A binder for this site on a bacterial WYL domain-containing protein had to cover the aromatic face of a helix while also meeting an acidic strand and an arginine-bearing loop. The starting binder was a nanobody, and both chains are numbered sequentially here, with no antibody scheme. All structures were predictions, and every effect on binding was computed from them rather than measured.

Target sequence: MVHLKVRFNRRAAFRVYDELNTNITEDEDGNLYTEIEIPNDYNLYNYVFFFGDLVEVLEPEEIRIKIKKMINKIAQKYIT

Starting nanobody: DVQLVESGGGLVQPGGSLRLSCAASESISGIVFLAWYRQGPGEQRELVAVITAHGYGEYADSVKGRFTISRDNAKNMVYLLMSNLRPEDTAVYYCNRAKDAPWGQGTQVTVSS

In silico complex, binder last:
Amino acid sequence: MVHLKVRFNRRAAFRVYDELNTNITEDEDGNLYTEIEIPNDYNLYNYVFFFGDLVEVLEPEEIRIKIKKMINKIAQKYIT
Amino acid sequence: DVQLVESGGGLVQPGGSLRLSCAASESISGIVFLAWYRQGPGEQRELVAVITAHGYGEYADSVKGRFTISRDNAKNMVYLLMSNLRPEDTAVYYCNRAKDAPWGQGTQVTVSS
């Protein structure tokens, strides 16, 4: 299990509301913040990539680094 | 615990419009999410629209472009403006702050020719 601190774009509000039953806070720009306990396996990355660019993992840094590596590998497939 | 009371339902023809109201017993200004749900005959309750504390509304695909959620924190009111209504919008409509919070009695919307 890893403890994530995440930020969602306001456009994700419907799905965040529908799927998350946790304490959620909103900043002045409409960004939605929460903390999630999730296994540190492929389910974590499936969760993140399902939201696309509407979610950012803020902590921990080791997970941010893994996501960055995965995004770079995906981007390589679309470079001509 | 905040009490939410729905009103404004009624009988309307296809293509018509209604505005539903949700009156809160306490200040809603600190509530991050407020939402409208609906439940049709023999169906499960479904999320229709959600609005954030800063007024950003998001919708189910089935109602996008036809429904508008809004909130008036000064009046402790949440609204659902429904336009271009269809028979499949017939349901009891509920407002709530969380899906595990107590439900009100709802307000019936019937769309019939």

Nanobody residues F33, A35, Y37, L47 and V50 surrounded the target's helical Y17, while CDR2 residues T52, A53 and H54 hydrogen-bonded to target E26. Each round mutated the template, meaning the best design so far, and was compared with it.

## Round 1: Y56→E + Y59→F

In CDR2, Y56 lay against target R10, D29 and G30, and Y59 grazed target F14. Predicted binding was essentially unchanged, and the template stayed. E56 only brushed R10, F59 still grazed F14, and the binder's G55 gained a backbone hydrogen bond to target E26, which may have offset the lost ring contacts.

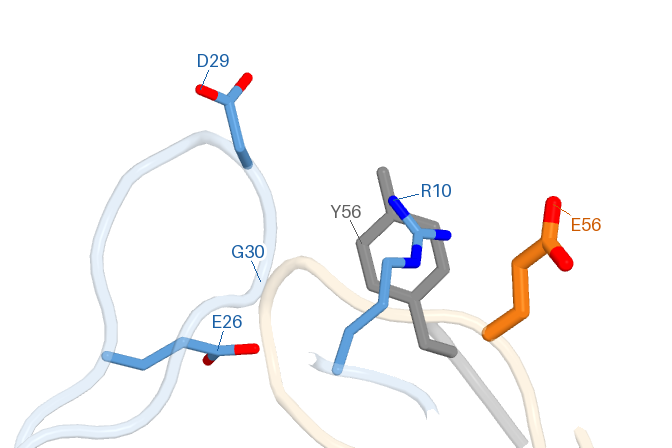
Y56→E near target R10, E26, D29 and G30, with the old side chain gray, the new one orange and target residues blue. Here and below, any dashes link polar atoms that lie close in one sampled model; the description keeps to bonds found in a majority of the models.

## Round 2: V50→I

V50 of CDR2 nestled against target A13, F14 and Y17. Computed binding fell sharply, and the mutation was dropped. No reliable complex emerged, perhaps because isoleucine's extra carbon fitted poorly against the helix.

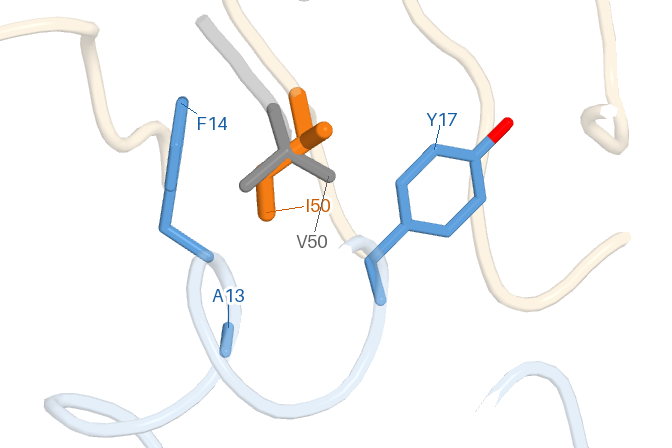
V50→I beside target A13, F14 and Y17.

## Round 3: A53→D + A98→F

Both alanines made backbone hydrogen bonds, A53 in CDR2 to target E26 and A98 in CDR3 to target Y17. The pair was predicted to be very harmful and was discarded. The binder could not be placed with confidence. Crowding by phenylalanine or repulsion from aspartate was conceivable, but this round could not separate them.

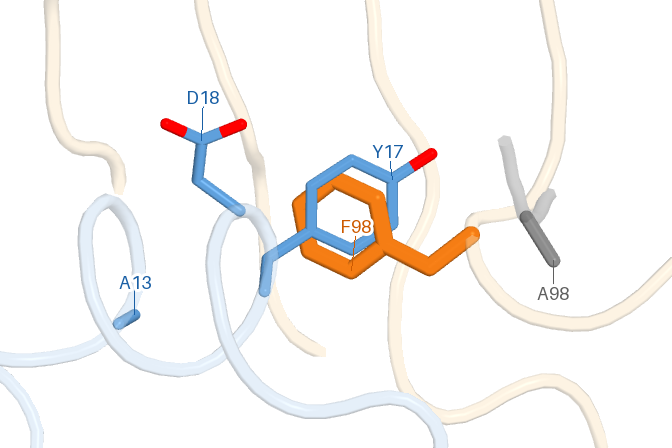
A98→F, laid onto the template's pose, near target A13, Y17 and D18.

## Round 4: Y56→L + Y59→H

These mutations replaced the tyrosine against target R10, D29 and G30 and the one at the edge of target F14. Predicted binding was far weaker, so neither was kept. No dependable pose was found. Since round 1 had tolerated losing both tyrosines, the particular replacements were probably responsible.

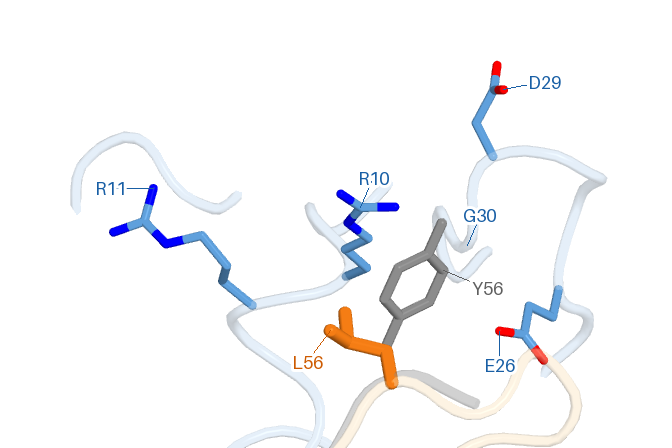
Y56→L near target R10, R11, E26, D29 and G30.

## Round 5: D100→E

D100 in CDR3 had no consistent contact with the target. Computed binding went up, and this variant became the template. Glutamate, longer by a methylene, just reached target N21, although so faint a contact hardly explained the gain.

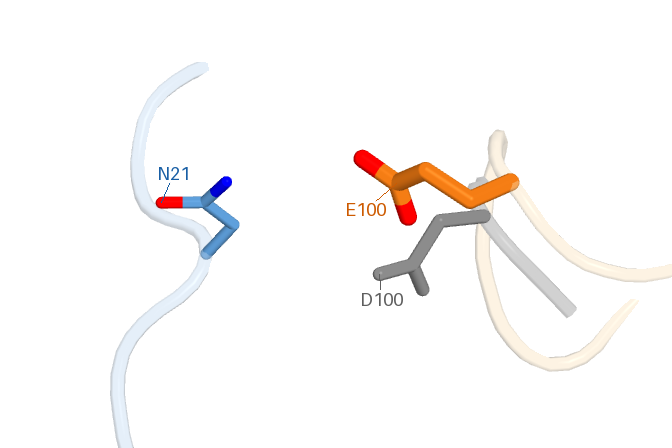
D100→E beside target N21.

## Round 6: H54→R + Y59→F

H54 hydrogen-bonded to target E26 through both backbone and side chain, bonded to the D27 backbone, and rested against E26 and E28. Y59 skimmed target F14. The variant was predicted to bind more tightly, and both mutations were carried forward.

R54 kept the backbone bonds and E26 packing but lost the other contacts, while F59 still skimmed F14. The binder's K99 traded a salt bridge with target D18 for packing against Y17 and hydrogen bonds to the Y17 and L20 backbone. That shift, or a positive charge near the acidic strand, may have helped, but neither mutation was tested alone.

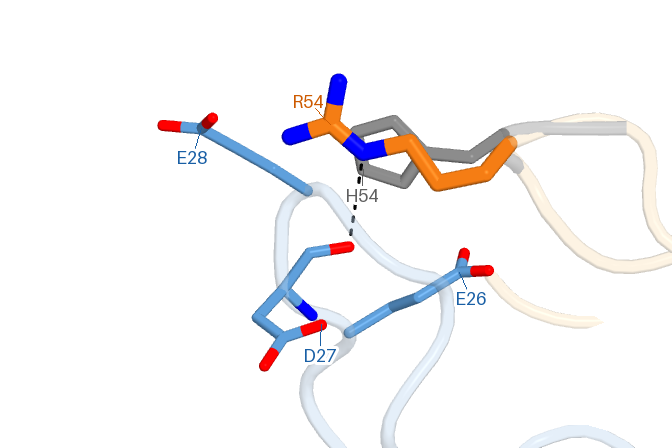
H54→R beside target E26, D27 and E28.

## Round 7: K99→V

K99 in CDR3 lay along target Y17 and D18, hydrogen-bonding to N21 and to the backbone of Y17 and L20. Valine was predicted to destabilize the complex severely, and lysine stayed. There was no trustworthy pose to inspect, but a short nonpolar side chain presumably could not replace lysine's reach and amino group.

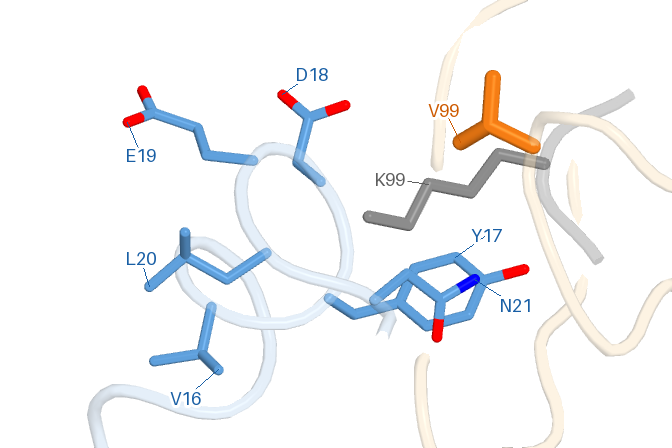
K99→V near target V16 through N21.

## Round 8: F33→W

F33 in CDR1 occupied a hydrophobic patch formed by target A13, Y17, I24 and L32. Computed binding dropped steeply, leaving the template in place. The complex could not be modelled reliably, suggesting that the indole was too large for the patch.

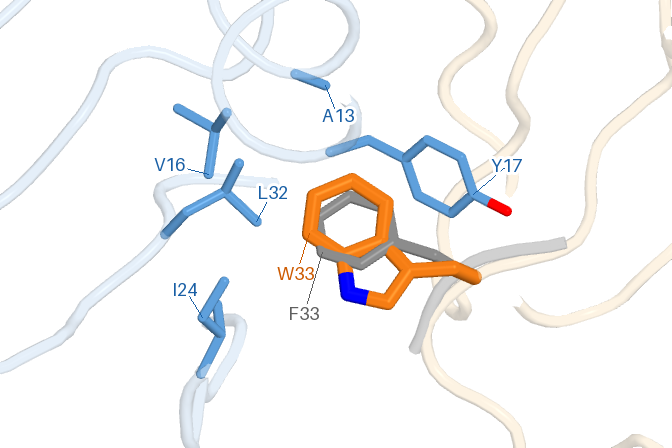
F33→W among target A13, V16, Y17, I24 and L32.

## Round 9: F33→I + Y56→P

This round replaced both the ring in that patch and the ring against target R10, D29 and G30. Predicted binding was much weaker, and both mutations were set aside. I33 retained only Y17, and P56 only R10. Despite some new contacts elsewhere, framework Y37 lost its hydrogen bond to target Y17. An underfilled patch and a proline-constrained CDR2 were both plausible causes.

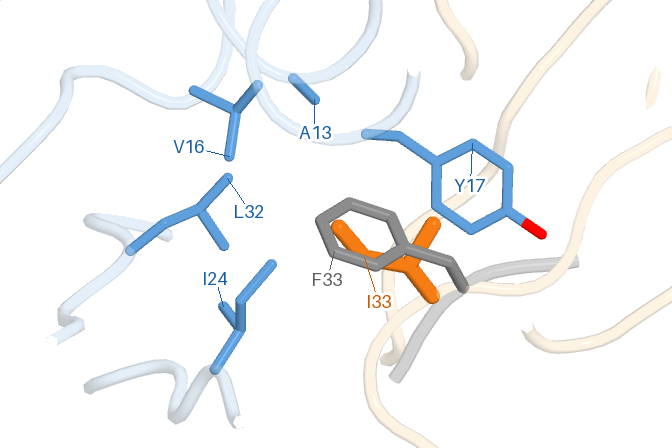
F33→I among target A13, V16, Y17, I24 and L32.

## Round 10: F33→L

F33, with its contacts to target A13, Y17, I24 and L32, was now changed alone. Leucine was predicted to be strongly harmful and was rejected. It reached all of these but A13. The binder's N96 gained a backbone hydrogen bond to target Y17, while Y37 and K99 lost their bonds to that residue. Hydrophobicity alone seemed insufficient without phenylalanine's flat shape.

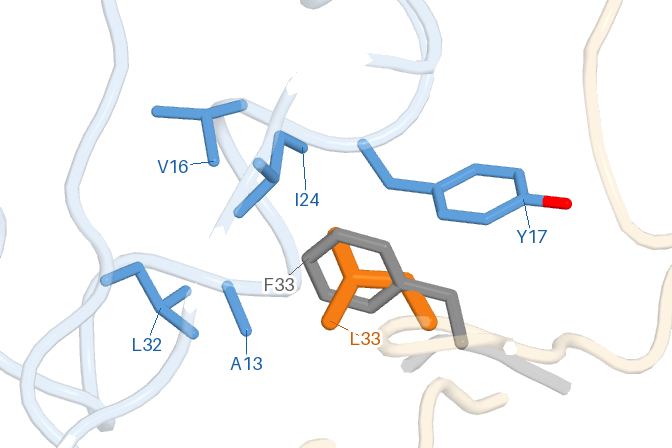
F33→L among target A13, V16, Y17, I24 and L32.

## Round 11: R54→V + F59→Y

R54 lay against target E26 and bonded to E26 and D27, while F59 lightly touched target F14. Computed binding went far down, and the template was retained. V54 held on to E26 but lost the D27 bond, Y59 still touched F14 lightly, and K99 lost the contacts gained in round 6. Losing a long polar side chain beside the acidic strand was a likely cause, though the restored hydroxyl could have contributed.

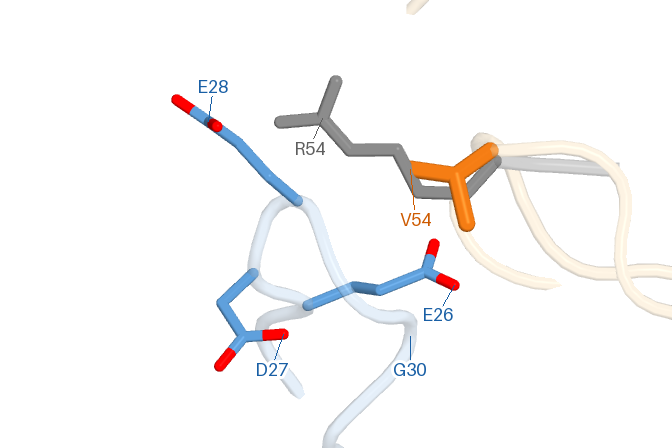
R54→V near target E26, D27, E28 and G30.

## Round 12: E58→D

E58 in CDR2 rested against target R11, A13 and F14. Shortening it was predicted to be harmless but no improvement, so the template stood. D58 kept F14 and hydrogen-bonded to its backbone. The binder's Y56 shifted from target D29 and G30 toward R11, and T52 lost its packing against E26. Gains and losses apparently balanced.

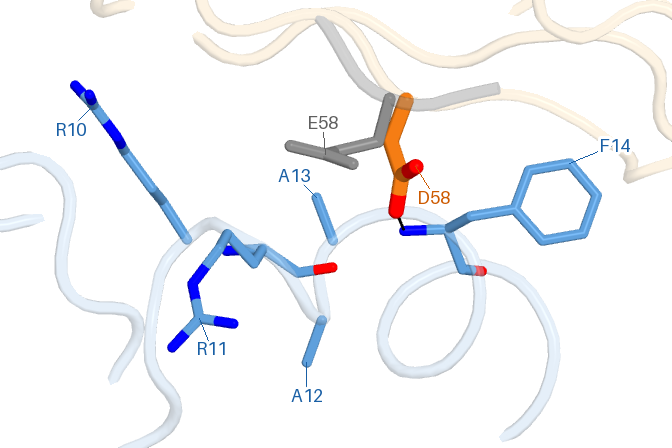
E58→D beside target R10 through F14.

## Round 13: V50→S + Y56→I

V50 sat against target F14 and Y17, and Y56 against R10, D29 and G30. The variant was predicted to bind far more weakly and was abandoned. It yielded no convincing pose. Serine may have left a polar gap beside the aromatic rings, but isoleucine could also have been responsible.

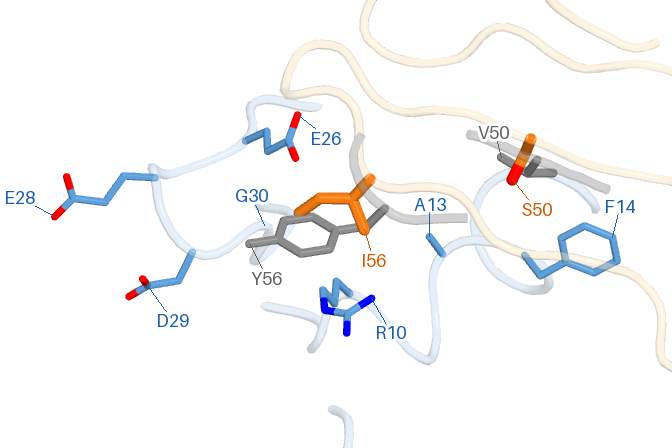
V50→S + Y56→I near target R10, A13, F14, E26, E28, D29 and G30.

## Round 14: F33→Y + K99→R

F33 filled the hydrophobic patch, and K99 contacted target Y17, D18, L20 and N21. Together these conservative mutations were predicted to destabilize the complex greatly, and neither was adopted. The binder's position was left uncertain. A buried hydroxyl or a bulkier charged group might each have disturbed the fit.

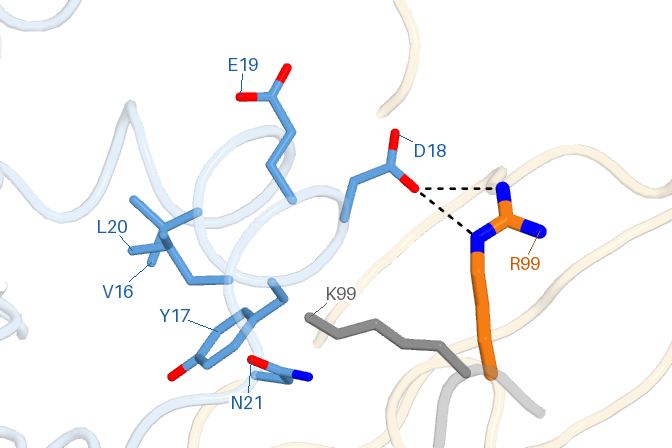
K99→R near target V16 through N21.

## Round 15: V50→L + F59→S

V50 contacted target F14 and Y17, with F59 at the fringe of F14. Predicted binding was weaker, so the template remained. L50 kept both contacts and added A13, S59 still grazed F14, and Y56 moved from target D29 and G30 toward R11 and A13. The larger leucine may have displaced CDR2, or the loop may have missed the ring at 59.

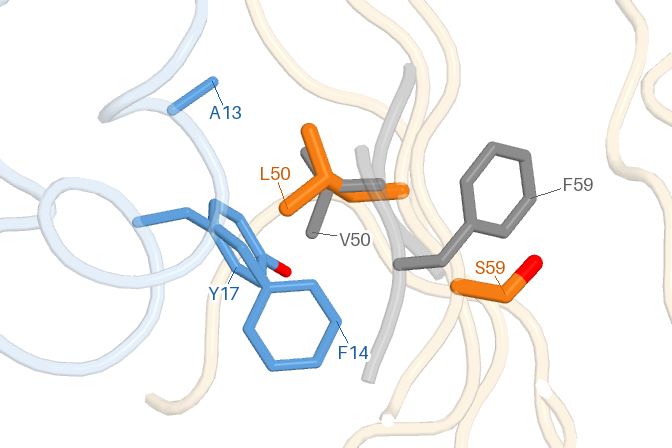
V50→L + F59→S near target A13, F14 and Y17.

## Round 16: A53→D + E58→D

A53 made a backbone hydrogen bond to target E26, and E58 lay against target R11, A13 and F14. Computed binding went up, and both mutations were kept. D53 preserved the backbone bond, and D58 reproduced the rearrangement of round 12.

Because D58 alone had been neutral, the gain probably required D53, by itself or in partnership. The contacts did not explain it, since D53 brought a like charge close to E26. The result also made A98→F the likelier cause of the loss in round 3, although the template had since changed.

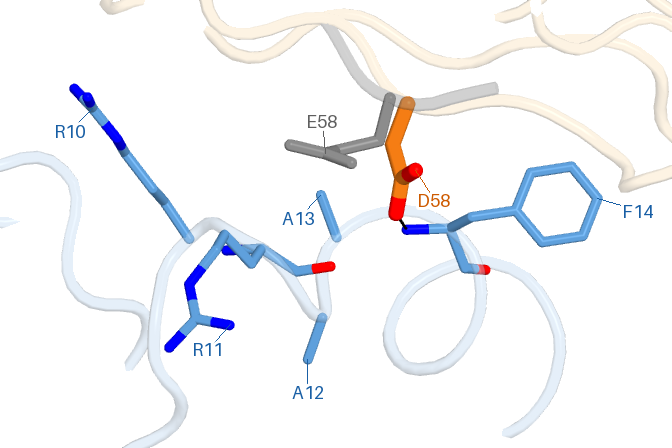
E58→D beside target R10 through F14.

The round 16 design was the best overall, carrying A53→D + H54→R + E58→D + Y59→F + D100→E. Its predicted binding was far stronger than that of the starting nanobody, with a moderately confident modelled interface.

Final nanobody: DVQLVESGGGLVQPGGSLRLSCAASESISGIVFLAWYRQGPGEQRELVAVITDRGYGDFADSVKGRFTISRDNAKNMVYLLMSNLRPEDTAVYYCNRAKEAPWGQGTQVTVSS

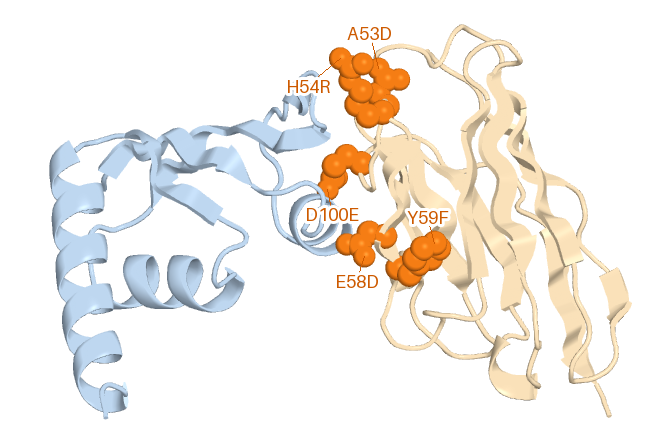
The final complex, with the target pale blue, the binder pale orange and side chains that differ from the start as orange spheres.

## What the target wants from a binder

The predictions favored a closely fitted core around target F14 and Y17, supplied by binder F33, A35, Y37, L47, V50 and A60, with Y37 and the A98 backbone hydrogen-bonding to Y17. Position 33 called for phenylalanine, since larger, more polar and aliphatic replacements all fared poorly, alone or in pairs. Position 50 did best with compact valine, and bulk at 98 was suspect. Lysine was preferred at 99, although its contacts were not evident in the final model.

Along target E26 and D27, the predictions favored hydrogen bonds from binder residues 52 to 54, with a long polar side chain at 54. The best design paired R54 with F59 and D53 with D58, and had glutamate at 100. Position 56 accepted tyrosine or glutamate, whereas variants with leucine, isoleucine or proline there, always alongside another mutation, lost much predicted binding. Overall, the models favored polar adjustments at the rim and disfavored reshaping the core.